Target, a bacterial Fic/DOC family protein: MSFYMNKKLLFQCKHYMTQFVFDTAALEDSPFTLPEVQTLLDGITVGGHTLSEQNLVLNQKASWEKLFGLIEAERFAVTKEVACSLQDLVAKEEALDWGCFRTGNVRISGTEYIPPKAENLDARWNEMIGKLGTIQDTKVRACSLFLQMARNQFFWDGNKRTGRLMMNGVLLSEGISPILVPAKAKLEFNTKMIRFYDSGNESEMIDFLAKYHVDFG

Starting design, a 63-residue minibinder: MKSLYEKLKKIYKKNGLSAEDEEDEFEDAEVFKELIKKYGYKKIIEAIEKGVSIKDIDKYINQ

Co-folded model of the target and the binder:
Amino acid sequence: MSFYMNKKLLFQCKHYMTQFVFDTAALEDSPFTLPEVQTLLDGITVGGHTLSEQNLVLNQKASWEKLFGLIEAERFAVTKEVACSLQDLVAKEEALDWGCFRTGNVRISGTEYIPPKAENLDARWNEMIGKLGTIQDTKVRACSLFLQMARNQFFWDGNKRTGRLMMNGVLLSEGISPILVPAKAKLEFNTKMIRFYDSGNESEMIDFLAKYHVDFG
Amino acid sequence: MKSLYEKLKKIYKKNGLSAEDEEDEFEDAEVFKELIKKYGYKKIIEAIEKGVSIKDIDKYINQ
């Protein structure tokens, strides 16, 4: 893989940070507008919002900065340790625990699918890694990583946000433009995710995600 | 820092309360996430450490 290709792409991503944070937060029902996100990322308080709403935005900023730092230092890898280090920032003070796999059970709203029991998460991580190793297409493998992290629910919260960071870490590490699902596609994203949770079939979501590689020009 | 979920389980055991199945654990976890969103992590952990049950946290903070 060519790490020097990542420097130009990372520079472009850093300048697109406000959009990454805005679209990601909007998928989590954040009420901030794009200008308000920019103001908050500049270190200026935006009135009319709760501390938790503000923390969602600031945690996303911190988590993207961590991802870029890992790639620049050539330390990004698809490991439990990297995933936990990113989730540590994603869900900091916004979940029962963060920076580690959950130790109790969770459910997903809108589906009858039941995620694995907490005691099986290490085995599920290893199974996921094995499956990903059989996927040759990097774009497909990155999308599958996100989808499997979301469906296994390794964390108390921030599973989709952390999964998207890991997906984009794989893409960026191989010089591929990141995937960013726009806020306007939220209904389609959520609808297809529910079908994926129900069935385990990744095809529909992979096709959907492939439409949203960012075009920096 | 030790898991907040494990602290919560210890507090419940100490007060003679326990989750009896997965549904009870799930309900407590979801309620706790909602309380964090409403009041912030620090107020919630403070109340839990004083022995306030999840059901009483809203009343405790607003008195």
């Amino acid at each position: 893989m060519s790490f020097y290709m990542n420097k130009k792409l990372l520079f472009q991503c850093k300048h697109y940070m406000t959009q990454f944070v805005f679209d990601t937060a909007a998928l989590e029902d954040s009420p901030f507008t794009l200008p308000e996100v920019q103001t908050l990322l500049d270190g200026i308080t935006v009135g009319g919002h709760t501390l938790s709403e503000q923390n969602l935005v600031l945690n996303q900023k911190a988590s993207w900065e961590k991802l870029f730092g890992l790639i620049e230092a050539e330390r990004f890898a698809v490991t439990k340790e990297v995933a936990c280090s990113l989730q540590d920032l994603v869900a900091k003070e916004e979940a029962l625990d963060w920076g580690c796999f959950r130790t109790g059970n969770v459910r997903i709203s809108g589906t009858e699918y039941i995620p694995p029991k907490a005691e099986n998460l290490d085995a599920r991580w290893n199974e996921m890694i094995g499956k990903l190793g059989t996927i040759q297409d990097t774009k497909v493998r990155a999308c599958s990583l996100f989808l499997q992290m979301a469906r296994n629910q390794f964390f108390w919260d921030g599973n989709k946000r952390t999964g998207r960071l890991m997906m984009n870490g794989v893409l960026l590490s191989e010089g591929i433009s990141p995937i960013l699902v726009p806020a306007k596609a939220k209904l389609e994203f959520n609808t297809k995710m529910i079908r994926f949770y129900d069935s385990g079939n990744e095809s529909e979501m992979i096709d959907f995600l492939a439409k949203y590689h960012v075009d920096f020009g | 820092m030790k898991s907040l979920y494990e602290k919560l389980k210890k507090i419940y055991k100490k007060n003679g309360l326990s989750a009896e199945d997965e549904e009870d654990e799930f309900e407590d976890a979801e309620v706790f996430k909602e309380l964090i969103k409403k009041y912030g992590y620090k107020k919630i952990i403070e109340a839990i450490e004083k022995g306030v049950s999840i059901k009483d946290i809203d009343k405790y903070i607003n008195q």

The site is mostly loop: target residues Glu93 to Trp98, Thr103 to Arg107, Trp156 and Asp157, plus Ser52 in a helix. It mixes charged and hydrophobic side chains. All edits are to the binder, and any residue numbered above 63 is the target's. The structures and binding changes here are a computational model's predictions, not observations.

The starting design, our initial running best, has no reliable placement on the target, so its residues have no assignable contacts. The first variant, Y5F/F32Y/Y41H, changes an aromatic residue in each of helices 1, 2 and 3. It should bind less tightly than the running best. Its placement is also uncertain, so contacts cannot explain the drop.

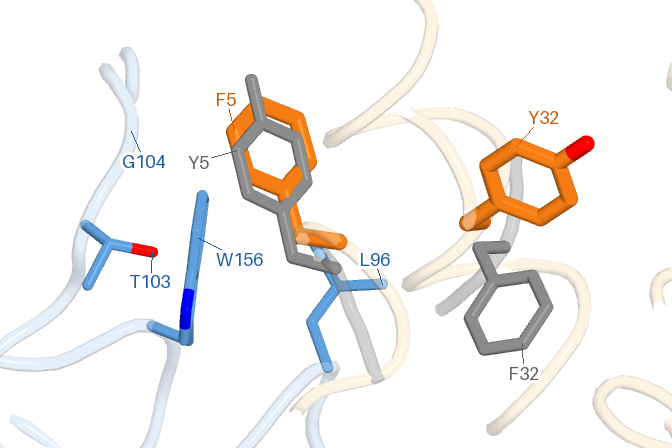
Y5F and F32Y with target Leu96, Thr103, Gly104 and Trp156; in close-ups, old side chains are gray, new ones orange and target residues blue. Only one of the repeated predictions is pictured each time, with dashes for its possible hydrogen bonds; some don't hold up in repeat predictions, and the text doesn't count them.

Y5F/E6T/E22D removes a hydroxyl and a charge from helix 1 and shortens an acid in helix 2. With these edits, the binder is predicted to bind worse. It finds no settled pose, and the edits cannot be told apart.

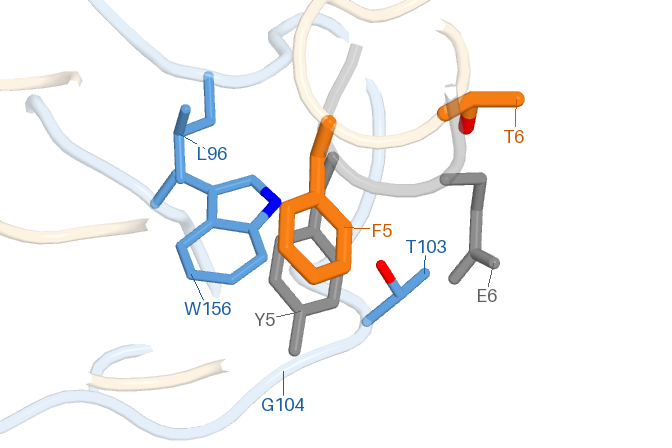
Y5F and E6T with target Leu96, Thr103, Gly104 and Trp156.

E25S/F26Q/K37T puts neutral polar side chains at three helix 2 positions. Incorporating it is expected to reduce affinity. Again there is no dependable interface to interpret.

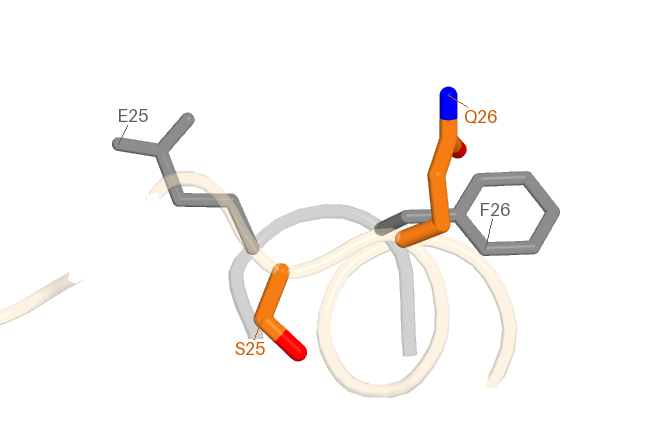
F26Q and E25S, with the old binder overlaid on the new pose and no target residue near enough to draw.

F26W enlarges the aromatic ring at position 26 in helix 2. This variant should bind about as well as the running best. The bigger ring does not settle the pose, and Phe26 stays.

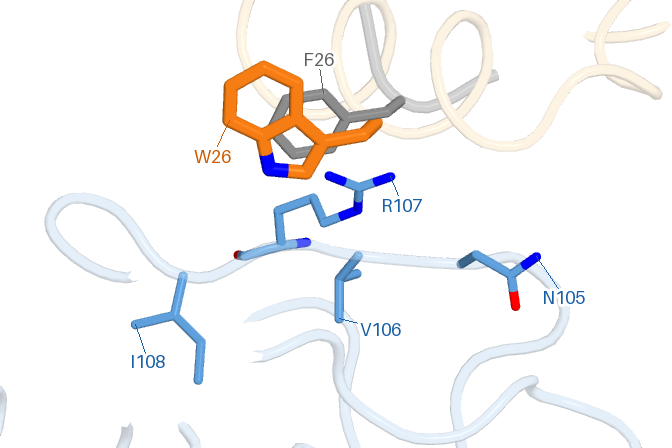
F26W with target Asn105, Val106, Arg107 and Ile108.

S3H/A29M/K37T enlarges Ser3 in the N-terminal loop and Ala29 in helix 2, and removes the charge of Lys37. If these edits are made, the model predicts worse binding. Placement remains unresolved, leaving no structural explanation.

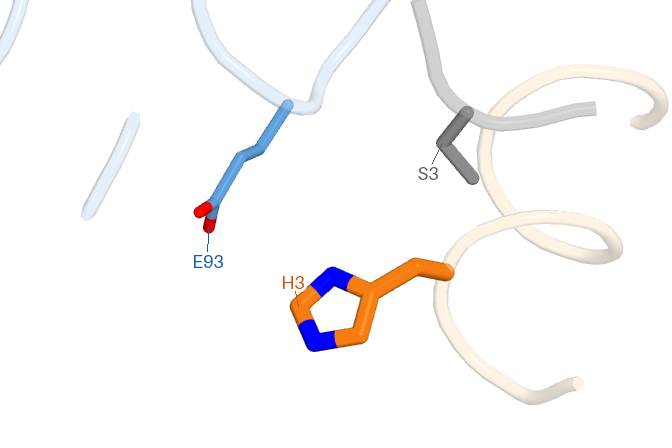
S3H with target Glu93, the old binder overlaid on the new pose.

L8I swaps a helix 1 leucine, with no assignable contacts, for its beta-branched isomer. Incorporating it is predicted to boost affinity, and it becomes the running best. The binder now has a defined pose, in which Ile8 just grazes target Leu96. So light a touch hardly explains the gain; the new shape may instead adjust how helix 1 packs within the binder.

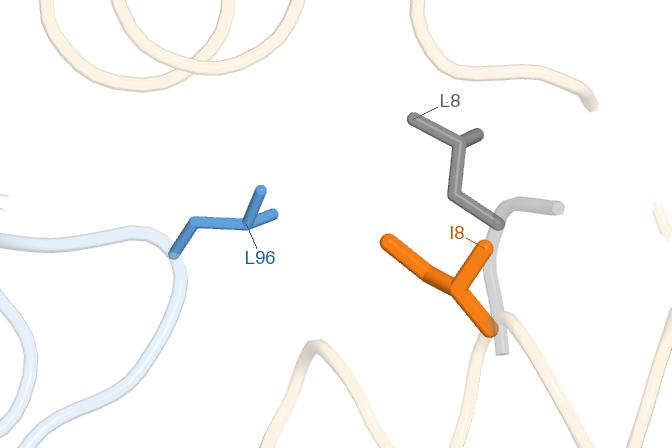
L8I with target Leu96.

Next is M1R/F26I/A29Q. Met1, at the N-terminus, has no stable contact. In helix 2, Phe26 rests on target Val106 and Arg107, and Ala29 on Trp156. The variant should bind far more tightly than the running best, and all three edits carry forward.

Arg1 forms a salt bridge with Asp97, lies against Trp98 and hydrogen bonds to its backbone. Ile26 keeps the Arg107 contact. Gln29 packs against Leu96 and Trp156 and hydrogen bonds to the Asn105 backbone. Elsewhere, binder Ser3 meets Asp97 and Leu4 makes a backbone hydrogen bond with Leu96, while Phe32 stops packing on Ala95 and Leu96. Loops leave backbone groups exposed, which plausibly suits long side chains with polar tips, but no single edit can take the credit.

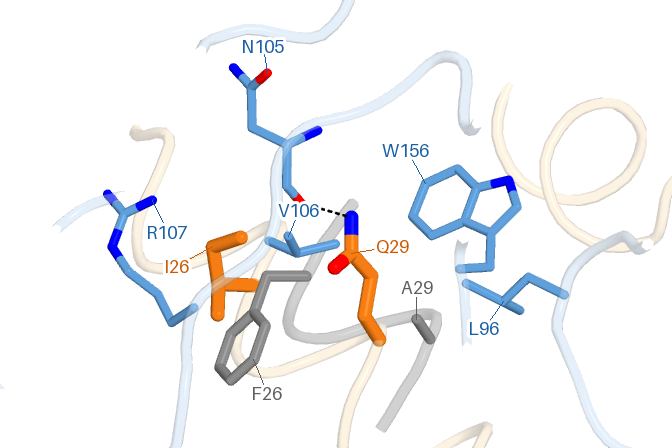
F26I and A29Q with target Leu96, Asn105, Val106, Arg107 and Trp156.

E22Y/E23Q/K33Y changes three charged residues in helix 2. Glu22 and Glu23 both form salt bridges with target Arg107, Glu22 also hydrogen bonds to Asn105, and Lys33 has no lasting contact. With these edits, the binder is predicted to bind far worse.

Tyr22 and Gln23 lose hold of the target, and Ile26 leaves Arg107. Tyr33 gains a hydrogen bond to the Trp156 backbone and packs against Asp157, while binder Glu27 meets Asn105 and Phe32 returns to Ala95 and Leu96. These additions apparently cannot make up for removing the acids beside Arg107.

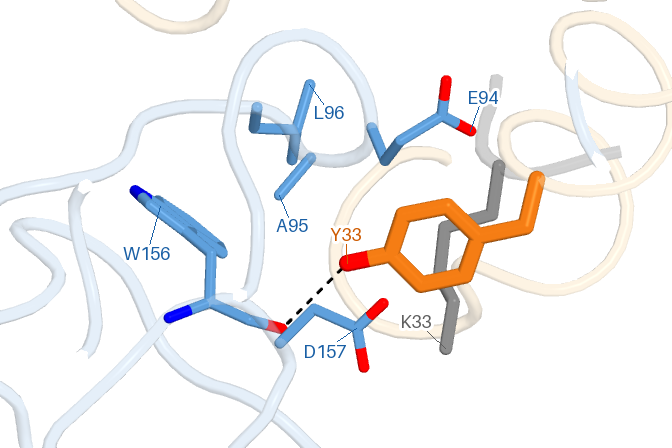
K33Y with target Glu94, Ala95, Leu96, Trp156 and Asp157.

R1D/I8M/F32Y reverses the charge at Arg1, which holds target Asp97 and Trp98, and replaces Ile8 and Phe32, which only brush Leu96. Incorporating it is expected to leave affinity about the same, so the running best stands. Asp1 and Met8 make no persistent contacts, and Tyr32 still brushes Leu96. The Arg1 salt bridge therefore looks dispensable, perhaps because a chain end is mobile and solvated, though the other edits could be masking a cost.

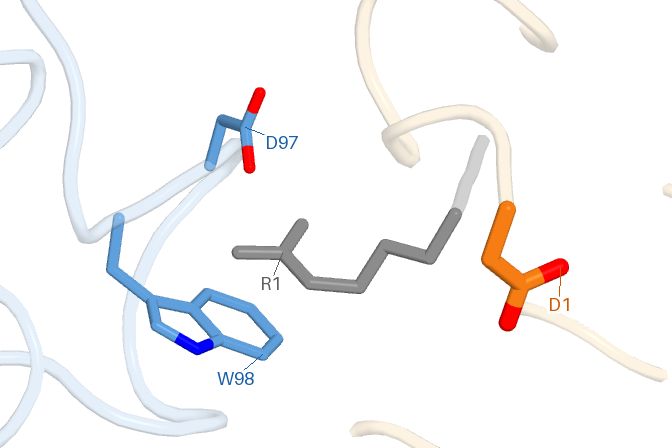
R1D with target Asp97 and Trp98.

A19P/V52M/D58E changes the binder's Ala19 and Val52, both in loops, and Asp58 in helix 4. None is in steady contact with the target. The variant should bind more tightly, and it takes over as the running best. The new residues also stay off the target, so their contacts do not explain the gain. Proline might stiffen the loop leading into helix 2, but it is never tested alone.

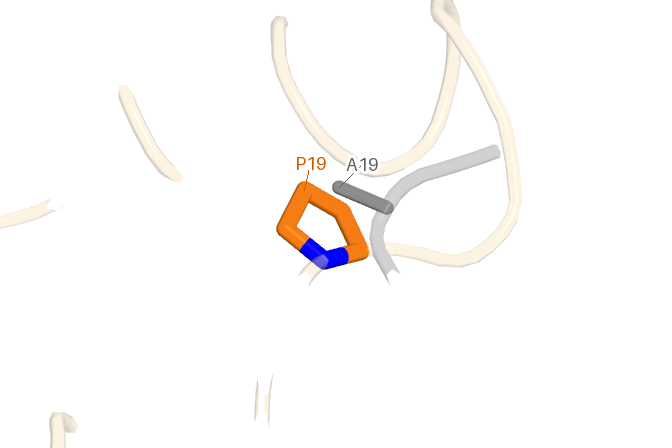
A19P, with no target residue near enough to draw.

Y5V/E22Q/Y41W alters three interface residues. Tyr5 in helix 1 makes a backbone hydrogen bond with target Leu96 and packs against Leu96, Gly104 and Trp156. Glu22 holds Asn105 and Arg107, and Tyr41 in helix 3 lies on Glu93 and Trp98. If these edits are made, predicted binding is far worse.

Val5 still touches Leu96 and Trp156, but loses Gly104 and the backbone bond. Gln22 disengages, while Trp41 keeps the tyrosine's partners. Binder Ser3 also leaves Asp97, and Glu6 loses its hydrogen bond to Thr103. Both a displaced helix 1 and the missing charge at position 22 could contribute.

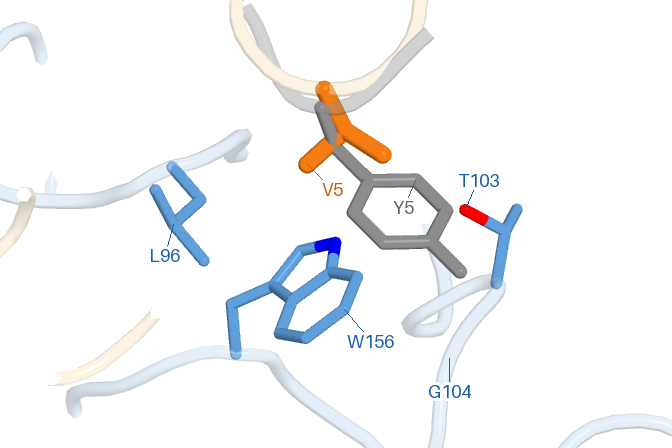
Y5V with target Leu96, Thr103, Gly104 and Trp156.

K37L makes a helix 2 lysine hydrophobic, at a position that only skims the target's Ser52. Incorporating it is predicted to reduce affinity sharply. The variant no longer has a reliable pose, which so faint a contact does not explain. With acidic Glu94 nearby on the target, a longer-range benefit of positive charge is one possibility. That would also fit the two poorer variants carrying K37T.

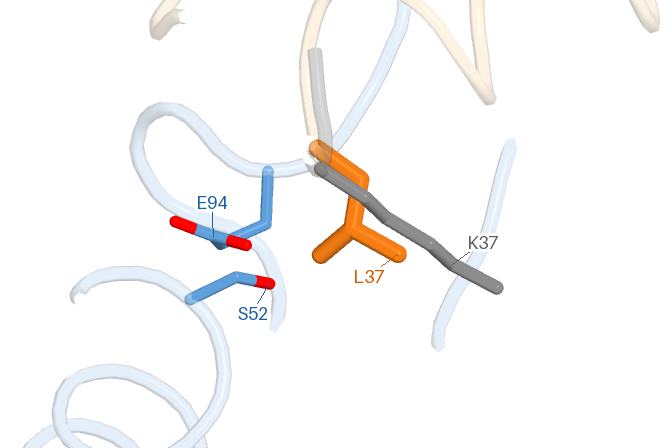
K37L with target Ser52 and Glu94, the variant overlaid on the earlier design's pose.

Y5Q/E6Y/E22L replaces Tyr5 (on target Leu96, Gly104 and Trp156), Glu6 (bonded to Thr103) and Glu22 (bonded to Asn105 and Arg107). The variant should bind far less tightly than the running best. Its placement becomes uncertain, probably because helices 1 and 2 give up contacts at the same time.

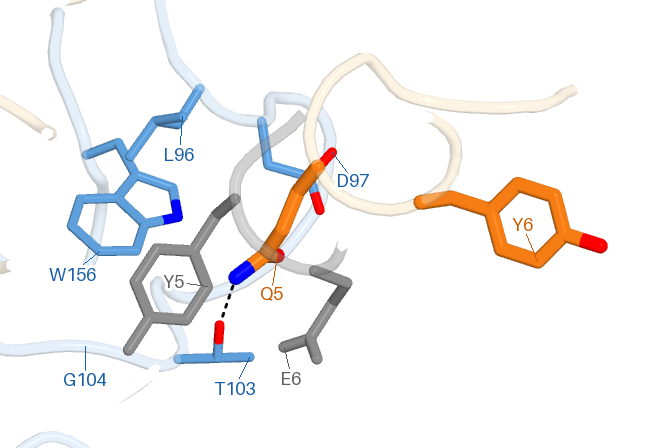
Y5Q and E6Y with target Leu96, Asp97, Thr103, Gly104 and Trp156.

E22W/I26E/K42N changes Glu22 and Ile26, both now against target Asn105 and Arg107, and Lys42 in helix 3, which lightly touches Glu93. With these edits, the binder is expected to bind far worse. No trustworthy pose remains. An acid at position 26 apparently cannot stand in for the one at 22, at least when the isoleucine's packing and Lys42 go too.

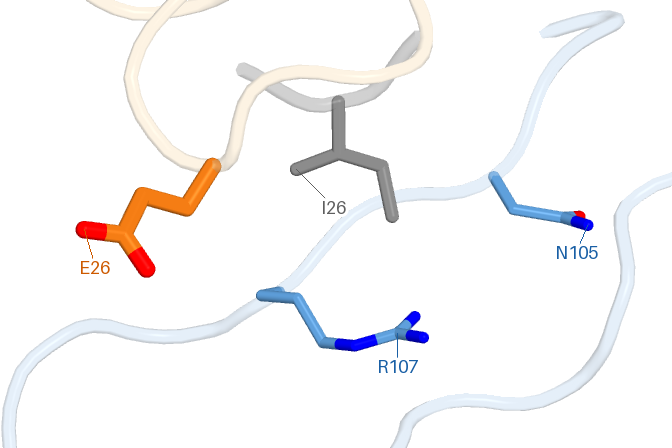
I26E with target Asn105 and Arg107, the variant overlaid on the earlier design's pose.

S3T adds a methyl group to Ser3, the loop residue resting on target Asp97. Incorporating it is predicted to reduce affinity. Thr3 keeps that contact, but binder Tyr5 loses Gly104. The branched side chain may nudge the start of helix 1 out of position.

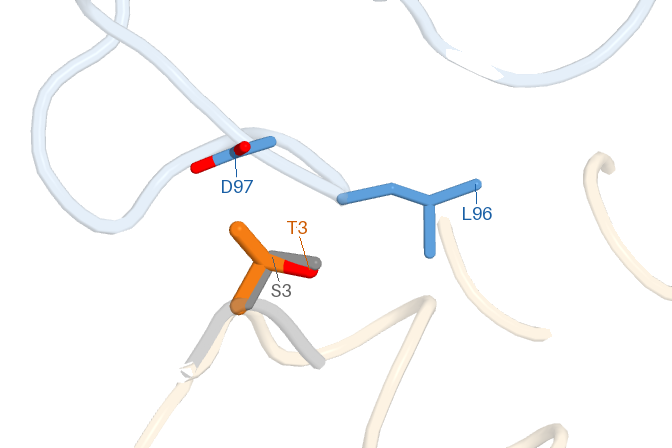
S3T with target Leu96 and Asp97.

E22Y, now on its own, replaces the glutamate bonded to target Asn105 and Arg107. This variant should bind far less tightly than the running best. Tyr22 finds no stable partner, binder Glu23 loses its salt bridge to Arg107 and Glu6 loses Thr103, although Phe32 gains packing on Leu96. This isolates position 22 and suggests that its carboxylate helps position the surrounding interface. It also fits the large drops in the variants with Gln, Leu or Trp there.

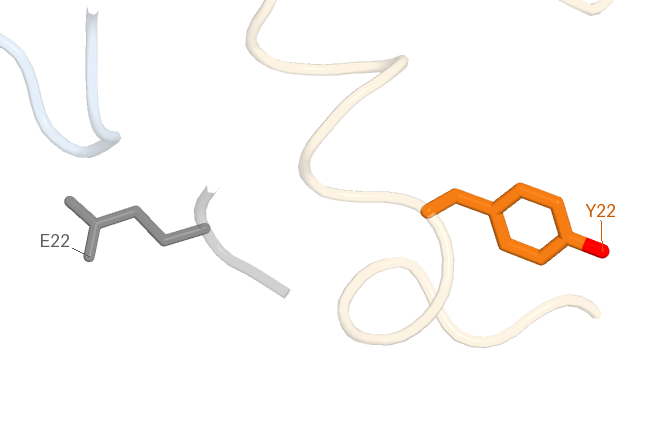
E22Y, with the old binder overlaid on the new pose and no target residue near enough to draw.

Y5A/E6A/Y41H shrinks Tyr5 (on target Leu96, Gly104 and Trp156), Glu6 (on Thr103) and Tyr41 (on Glu93 and Trp98). If these edits are made, the model predicts worse binding. Ala5 keeps the Leu96 backbone bond and still touches Leu96 and Trp156, but not Gly104. Ala6 lets go of Thr103, and His41 keeps the tyrosine's partners. The drop is milder than with Val5 or Gln5, perhaps because the backbone bond survives, though this variant also retains Glu22 and those do not.

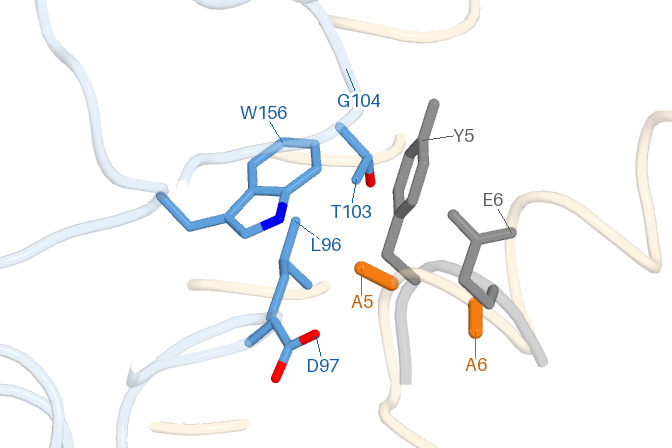
Y5A and E6A with target Leu96, Asp97, Thr103, Gly104 and Trp156.

N15K/S18E/K37R puts charges on Asn15 in helix 1 and Ser18 in the following loop, neither in steady contact with the target, and replaces Lys37, which skims target Ser52. Incorporating it is predicted to boost affinity, and it becomes the running best. Lys15 and Glu18 stay off the target, and Arg37 touches Ser52 just as faintly. Binder Gln29 recovers its hydrogen bond to the Asn105 backbone, which had lapsed, while Tyr5 loses Gly104. The gain seems indirect and cannot be assigned to one edit.

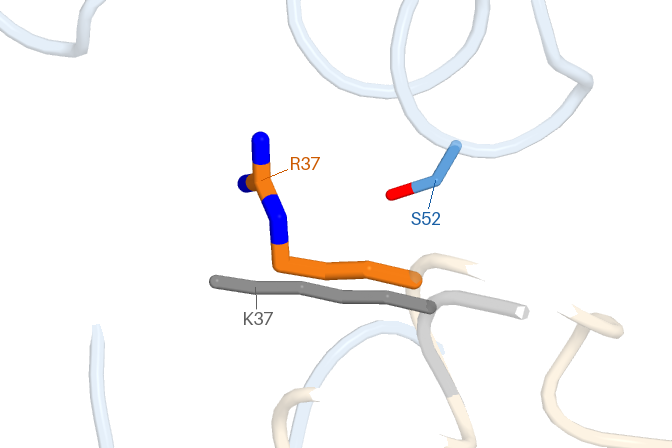
K37R with target Ser52.

That variant is the overall best, with a confidently modelled interface and far better predicted binding than the start. It carries M1R/L8I/N15K/S18E/A19P/F26I/A29Q/K37R/V52M/D58E.

Final design: RKSLYEKIKKIYKKKGLEPEDEEDEIEDQEVFKELIRKYGYKKIIEAIEKGMSIKDIEKYINQ

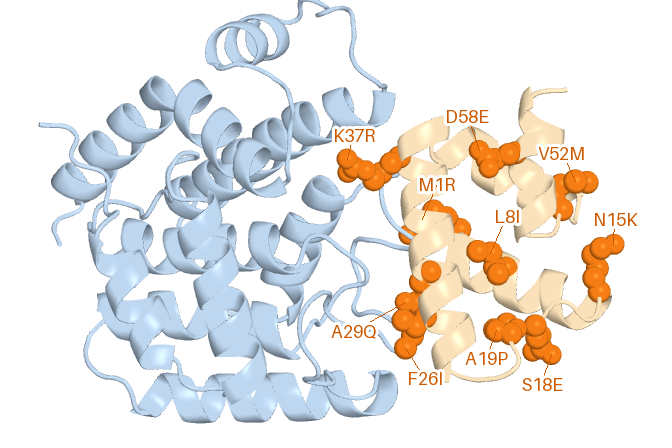
The whole final complex, with the target pale blue, the binder pale orange and side chains that differ from the start as orange spheres.

For this target, the predictions favor an acidic patch facing Asn105 and Arg107. Binder Glu22 is the best-supported part of it: in the final model it hydrogen bonds to Asn105, while Glu23 makes the salt bridge to Arg107 and hydrophobic Ile26 packs against both target residues. They also favor covering Leu96 and Trp156. Leu4 and Tyr5 pair with the Leu96 backbone, the Tyr5 ring reaches Thr103 and Trp156, and Gln29 combines packing with a bond to the Asn105 backbone. Phe32 on Leu96, Ile36 on Glu94 and Ala95, and Tyr41 on Glu93 and Trp98 add hydrophobic and aromatic contact around this patch.

The predictions also prefer a small serine at binder position 3 and a long, positively charged side chain at 37, while Arg1 appears negotiable. Avoid neutral or bulky replacements for Glu22, threonine at 3 and leucine at 37, and be wary of shrinking Tyr5, although it is only ever changed alongside other residues. Residues that touch the target little or not at all deserve attention too, since several of the predicted gains come from editing them.